Scientist: The target is a bacterial Lcl C-terminal domain-containing protein, and the binder is a 73-residue minibinder.

Target sequence: MMAVILLVVWGCGKTSSLEGQVGDGKGQPMAEVKPVQIRFTKANNGVITDSVTGLDWYVGPNHDNNWHQGKAWTENLTVAGGGWRMPTVPELKALYQKGASPYNMDPLFQTTGVWVWSGQLHDAVSAWGFAFYNGLEGWHGLDYAYGRQAFAVRSRR

Starting binder: QSKFVFPEKVPETKEEAVNAAEGLIIYMIKRGGPTPEQMEEGLDLFDMAYNGGDREEIYERLKKLYESFKKNQ

A model of the two together, with the target as the first chain:
Amino acid sequence: MMAVILLVVWGCGKTSSLEGQVGDGKGQPMAEVKPVQIRFTKANNGVITDSVTGLDWYVGPNHDNNWHQGKAWTENLTVAGGGWRMPTVPELKALYQKGASPYNMDPLFQTTGVWVWSGQLHDAVSAWGFAFYNGLEGWHGLDYAYGRQAFAVRSRR
Amino acid sequence: QSKFVFPEKVPETKEEAVNAAEGLIIYMIKRGGPTPEQMEEGLDLFDMAYNGGDREEIYERLKKLYESFKKNQ
């Protein structure tokens, strides 16, 4: 019975600056024109591209996965030519948008807002993850699966 | 697939209370999603549990939340 929330940052999840204003500042004499920046786009094959971080994402199966299953799924993923890995906790936190509906994440991800595994081990038998429903990071045993899912990430091509 | 089972009695430790609150939140998310009001209550109860709040109150409010969610299924 593991204390799964020993090292969490509650309520202070780092919100990546997602809504950058695209502007050259205040030097324009007539009218300020601000193009709309769309951060995430989703291709027909399901790959989500993040224009802010330069990363591609792919959301894993919508069922519980332990860490080993998530890692294996990621390593076997060949979508869009492959090259996928498990994300780091900072990469997951960069997706967190406190208040975005329905679980603090862009709706293109169509996620359930539960925990997502990272590739970062805490120790020999546990790994870090991130929960989008509350913005907390924590670590869990590698065989624990309830409410744990996997994302895949790679550098944009 | 893990199965959520609502606790039969008041959590005996802080950790059990935290696990019960998280388990219910995940259960609701996985079964079509809570209303915003249900999610807010779940998050409040998680926060109370994490901070060592009154476990009898937490249990009773979790029970009400669980029953409310099930009625909407």
């Amino acid at each position: 019975m593991m204390a799964v929330i020993l090292l969490v940052v509650w309520g202070c999840g780092k919100t990546s600056s997602l809504e950058g204003q695209v502007g050259d500042g205040k030097g324009q004499p007539m009218a300020e024109v601000k193009p709309v920046q769309i951060r995430f786009t989703k291709a027909n094959n399901g790959v989500i591209t993040d224009s802010v971080t330069g990363l591609d994402w792919y959301v894993g199966p919508n069922h519980d996965n332990n860490w080993h299953q998530g890692k294996a799924w990621t390593e076997n993923l060949t979508v869009a030519g492959g090259g996928w890995r498990m994300p780091t906790v900072p990469e997951l936190k960069a997706l967190y948008q406190k208040g975005a509906s329905p679980y603090n994440m862009d709706p293109l991800f169509q996620t359930t807002g539960v925990w997502v595994w990272s590739g970062q081990l805490h120790d020999a038998v546990s790994a870090w993850g991130f929960a989008f429903y509350n913005g907390l990071e924590g670590w869990h045993g590698l065989d624990y699966a309830y409410g744990r899912q996997a994302f895949a990430v790679r550098s944009r091509r | 697939q893990s199965k959520f089972v609502f606790p039969e009695k008041v959590p005996e430790t802080k950790e059990e209370a935290v696990n019960a609150a998280e388990g219910l939140i995940i259960y609701m998310i996985k079964r079509g999603g809570p209303t915003p009001e249900q999610m807010e209550e779940g998050l409040d109860l998680f926060d109370m549990a994490y901070n060592g709040g009154d476990r009898e109150e937490i249990y009773e409010r979790l029970k009400k939340l669980y029953e409310s969610f099930k009625k909407n299924q």

How does the binder sit?

Colleague: Every structure and outcome here is computed, and none is measured. On the binder's first helix, E22 hydrogen-bonds to target W115 and Y133 and forms a salt bridge with R148. Binder I25, I26 and I29 lie across target Y103, T112, Y133, Y146 and G147, while binder K30 pairs with target D64. Target Y146 hydrogen-bonds to the backbone of binder G23 and Y27 and touches binder S2 and F4. From the second helix, M39, L43 and F46 meet target Y103, Y133 and L136, respectively.

Scientist: What happens to binding with Y27->L/Y50->E/N51->A?

Colleague: It likely goes up, so this becomes the template. L27 keeps the hydrogen bond to target Y146, which uses its backbone and needs no ring. On the second helix, E50 newly grazes target L6, while position 51 stays clear of the target. Binder E22 loses its salt bridge to target R148. These contacts don't explain the gain, and no single edit can take the credit.

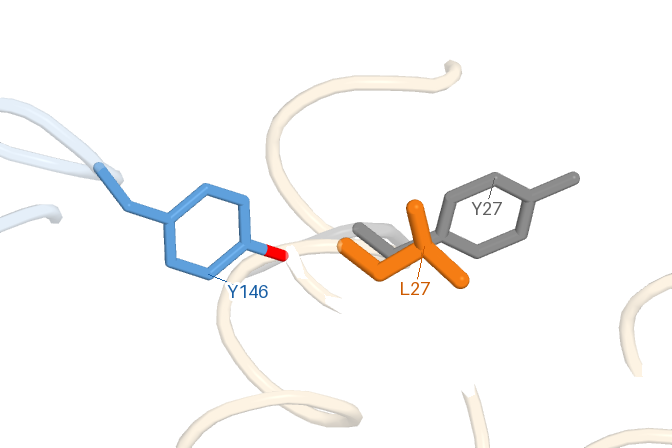
Y27->L near target Y146, with the old side chain gray, the new one orange and target residues blue. Throughout, dashed lines are the polar contacts of just the one model drawn; the text follows the consensus of the predictions, so the two can differ.

Scientist: Does F4->Y/I26->V/L43->I damage the interface?

Colleague: Yes, binding likely suffers. Y4 still meets target Y146, and I43 still meets target Y133. The shorter V26 keeps target Y146 but loses G147. Looser packing there may be the cost, though the edits aren't separated. The salt bridge from binder E22 to target R148 returns without rescuing the design.

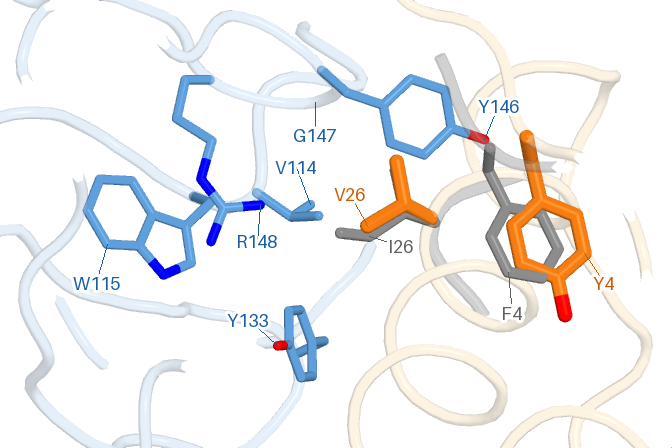
I26->V and F4->Y, with target W115, Y133, Y146 and G147.

Scientist: Is F69->Y a tighter or a looser binder than the template?

Colleague: Neither; predicted affinity is about the same, and the template stays. This third-helix position makes no steady target contact with either ring, so the added hydroxyl presumably has little effect on the interface.

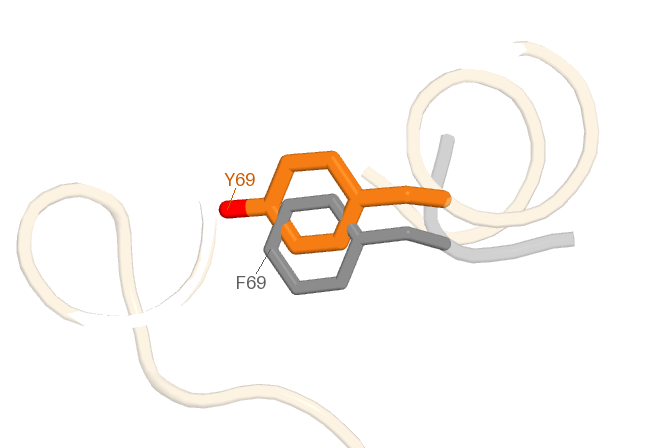
F69->Y, with no target residue close enough to draw.

Scientist: Does I29->M retain, exceed or fall short of the template's binding?

Colleague: It is predicted to fall short. In the template, I29 nestles among target Y103, T112, V114 and Y133. Methionine adds a backbone hydrogen bond to Y103 but loses T112, and binder F46 leaves target L136. A flexible, unbranched chain seems to fit this hollow less well than isoleucine.

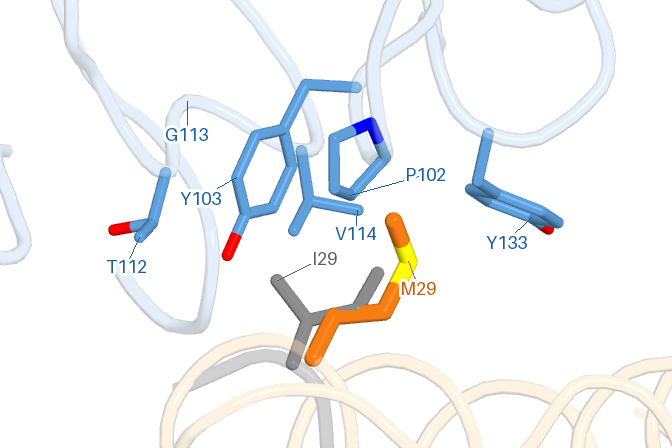
I29->M among target Y103, T112, V114 and Y133.

Scientist: What does K3->E/E22->Q/I29->V do to binding?

Colleague: It likely drops sharply, and the binder can't be placed reliably. The edits reverse a charge that skims target Y146, neutralize the acid bonded to target W115 and Y133, and shorten the side chain in the hollow. The latter two look the likelier causes, but that is an inference.

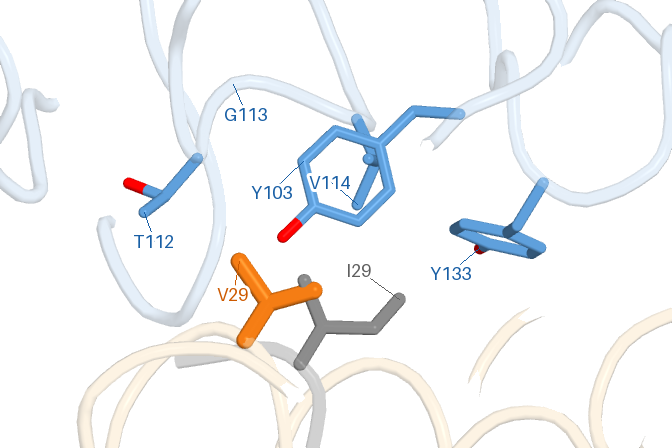
I29->V beside target Y103, T112, V114 and Y133.

Scientist: Is I25->K/L43->Y/F46->S harmful to the interface?

Colleague: Yes, predicted binding suffers badly, with no dependable placement. Binder I25 and L43 cover target Y133, and F46 covers target L136. Introducing a charge, a bulkier ring and a small polar group together plausibly disrupts that hydrophobic patch.

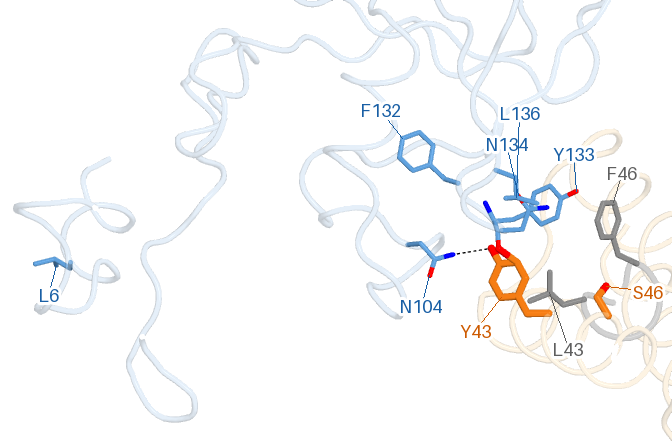
L43->Y and F46->S near target Y133, N134 and L136.

Scientist: Is N19->V tighter or looser?

Colleague: Neither; expected affinity roughly matches the template, which we keep. Although it lies on the first helix, position 19 makes no steady target contact here as asparagine or valine, so the added hydrophobicity apparently finds little to bury.

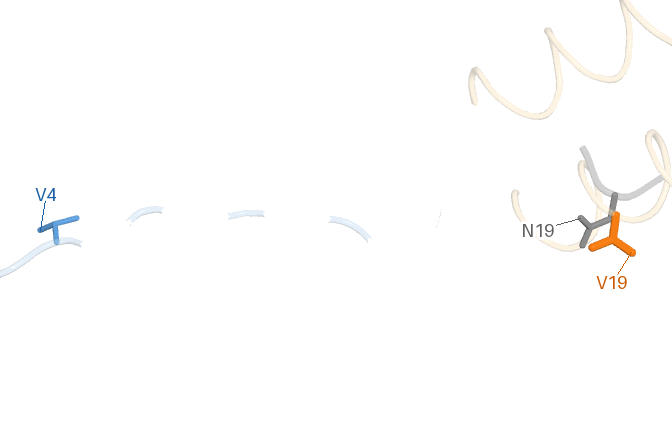
N19->V near target V4.

Scientist: How does K3->E/I26->T/I29->A measure up to the template?

Colleague: It falls far short in the prediction, and the binder shifts. E3 still only brushes target Y146, but T26 loses target G147, and A29 loses target T112 and Y133. Binder E22 loses its hydrogen bond to target W115, binder G23 its bond to target Y146, and binder F46 its contact with target L136. New contacts from binder E22 to target R148 and binder K30 to target Y146 don't compensate. Shrinking both isoleucines probably unseats the helix.

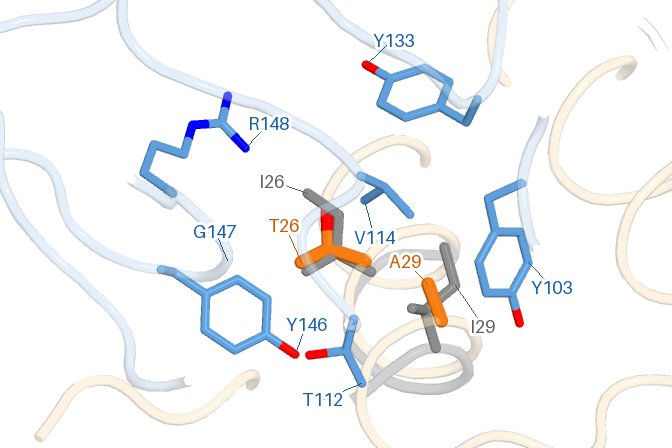
I29->A and I26->T, with target Y103, T112, Y133 and G147.

Scientist: What happens to binding with S2->L?

Colleague: It likely goes down. In the binder's N-terminal loop, serine rests against target Y146, whereas leucine meets target A145 instead. The larger side chain may not fit beside the ring, and its new contact seems a poor trade.

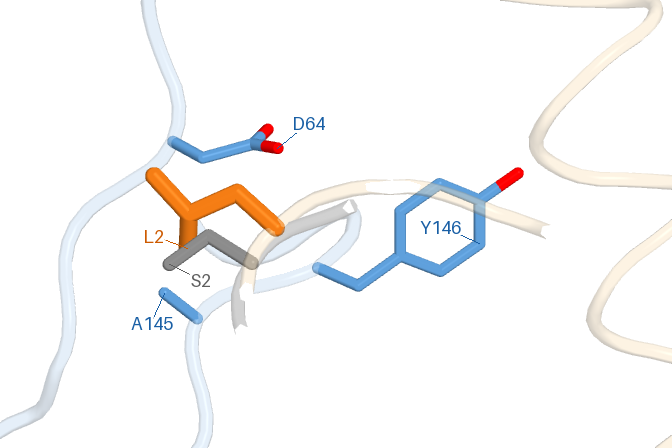
S2->L beside target D64, A145 and Y146.

Scientist: Does E15->F/E22->Y/L43->M hurt the interface?

Colleague: Yes, binding likely suffers severely, and no trustworthy complex emerges. In the template, binder E15 has no steady target contact, L43 leans on target Y133, and E22 bonds to target W115 and Y133. Replacing that carboxylate with a ring is the natural suspect, though this trial can't isolate it.

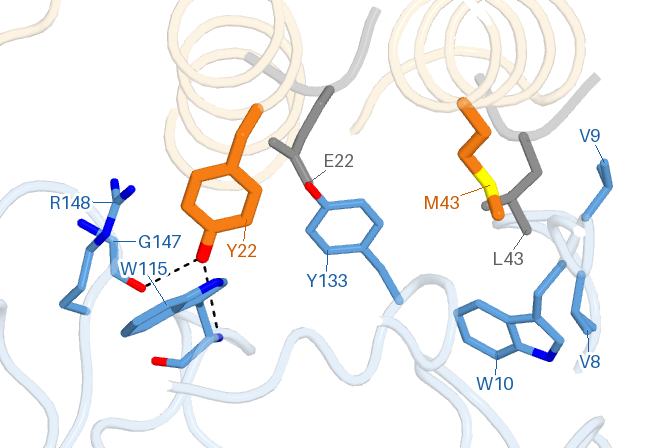
E22->Y and L43->M, with target W115, Y133 and R148.

Scientist: Would I29->F/K30->M/L43->A bind more tightly or more loosely?

Colleague: Much more loosely, by prediction, and its position is uncertain. Phenylalanine may crowd the hollow that binder I29 fills, methionine cannot keep the salt bridge to target D64, and alanine offers target Y133 less surface than leucine. Any of these could contribute.

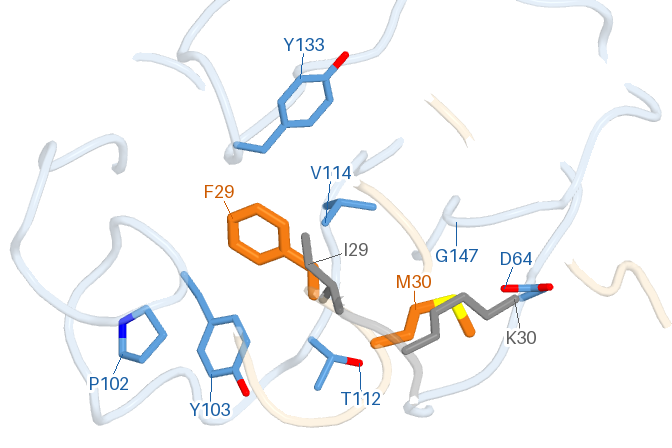
I29->F and K30->M near target D64, Y103, T112 and V114.

Scientist: Does E22->Y alone retain, exceed or fall short of the template's binding?

Colleague: It is expected to fall far short, again without a reliable placement, so this edit suffices for a large predicted loss. Glutamate can accept hydrogen bonds from target W115 and Y133 near positively charged R148. A bulky, neutral phenol probably can't reproduce that arrangement.

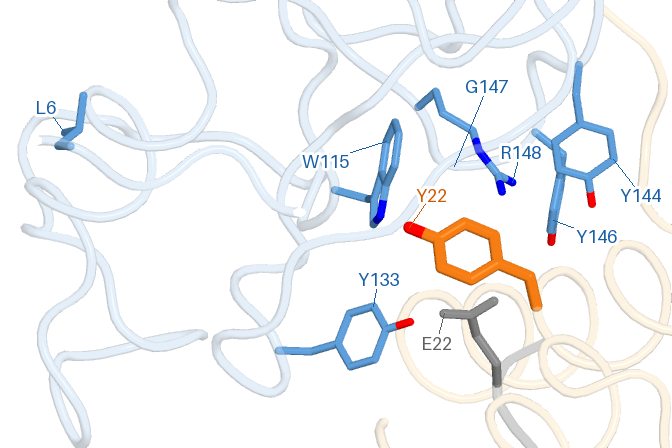
E22->Y among target W115, Y133 and R148.

Scientist: Where does binding go with E22->H?

Colleague: Likely far down. Histidine touches target W115 and Y133 and still hydrogen-bonds to Y133, but the bond to W115 is gone. The binder shifts, separating its G23 from target Y146, I29 from target Y133 and F46 from target L136. A polar ring appears to be no substitute for an acid here.

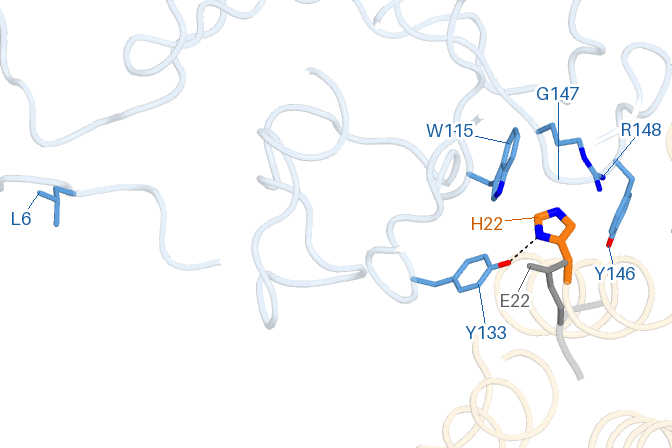
E22->H beside target W115, Y133 and R148.

Scientist: Does E22->W/I26->F/G33->Y weaken the interface?

Colleague: Yes, the predicted loss is large, and the binder's placement is unresolved. Rings replace the acid at target W115, the isoleucine against target Y146 and G147, and a loop glycine that just reaches target Y103. The change at 22 fits the other ring substitutions there, though crowding elsewhere may add to it.

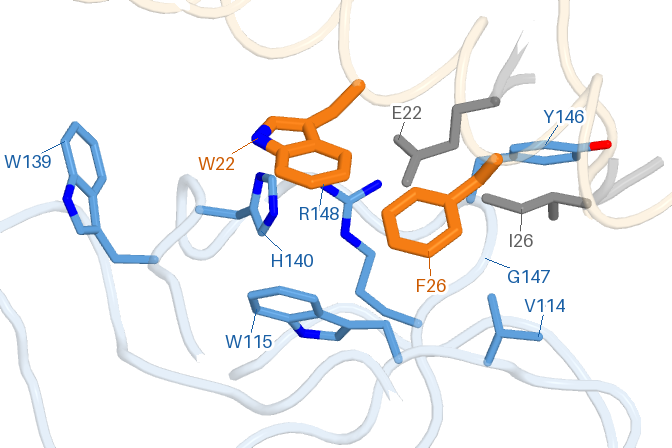
I26->F and E22->W near target V114, W115, Y146 and G147.

Scientist: Is I29->G a tighter or looser binder?

Colleague: Far looser, as modelled. Glycine loses target Y103 and Y133 and only grazes T112 and V114, while binder F46 comes off target L136. Removing the side chain probably leaves the hollow empty, and glycine may also destabilize the helix.

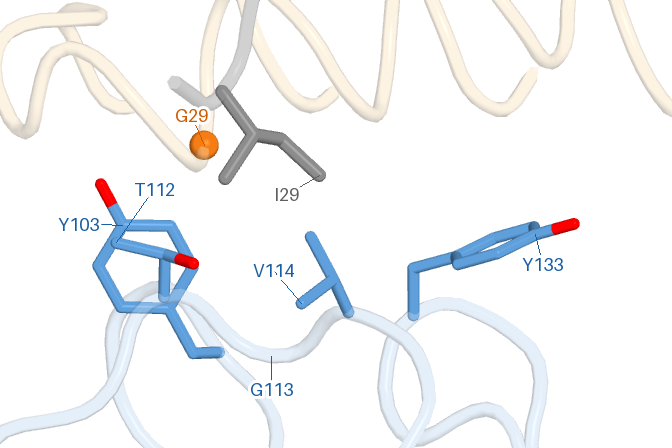
I29->G among target Y103, T112, V114 and Y133.

Scientist: Does E22->D retain, exceed or fall short of the template's binding?

Colleague: It likely exceeds it, and becomes the template. Aspartate keeps the hydrogen bonds to target W115 and Y133 and the packing against W115, gives up packing against Y133, and forms a salt bridge with target R148. Binder I26 now reaches target V114, and binder K30 touches target Y146. The shorter acid may let the helix settle more snugly. The salt bridge is unlikely to be the whole reason, since it also appears in poorer variants.

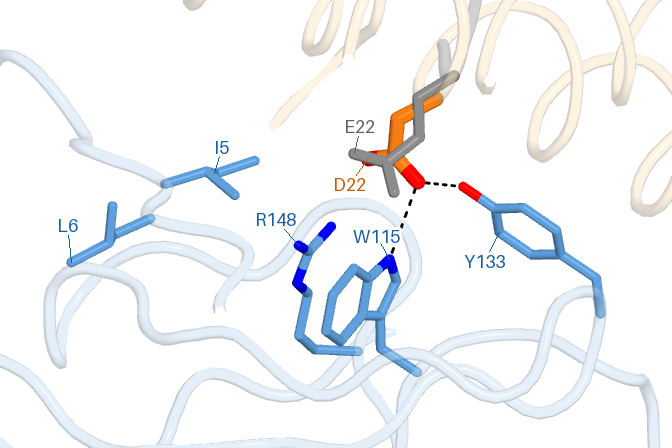
E22->D with target W115, Y133 and R148.

Scientist: Which design comes out best overall?

Colleague: The one carrying E22->D/Y27->L/Y50->E/N51->A. Its predicted binding is far better than the starting design's, and its interface is modelled with confidence.

Final binder: QSKFVFPEKVPETKEEAVNAADGLIILMIKRGGPTPEQMEEGLDLFDMAEAGGDREEIYERLKKLYESFKKNQ

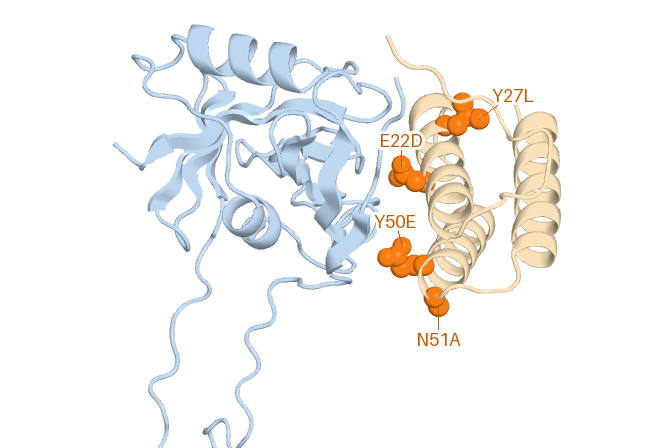
The whole final complex, with the target pale blue, the binder pale orange and side chains that differ from the start as orange spheres.

Scientist: What does this target want from a binder?

Colleague: The predictions favor an acid at binder position 22, preferably aspartate, facing target W115, Y133 and R148; rings there fare badly. They favor isoleucine at 29, filling the hollow among target Y103, T112, V114 and Y133, over methionine or glycine. Target Y146 suits serine at binder position 2 better than leucine, and it bonds to the binder's backbone at 23 and 27.

With less certainty, because these positions change only in combinations, the predictions favor keeping binder I26 against target Y146 and G147, binder K30 paired with target D64, and hydrophobic binder I25, L43 and F46 over target Y133 and L136. Binder positions 19 and 69 tolerate the edits tried. Avoid removing the acid, or emptying or enlarging the hydrophobic side chains along the first helix.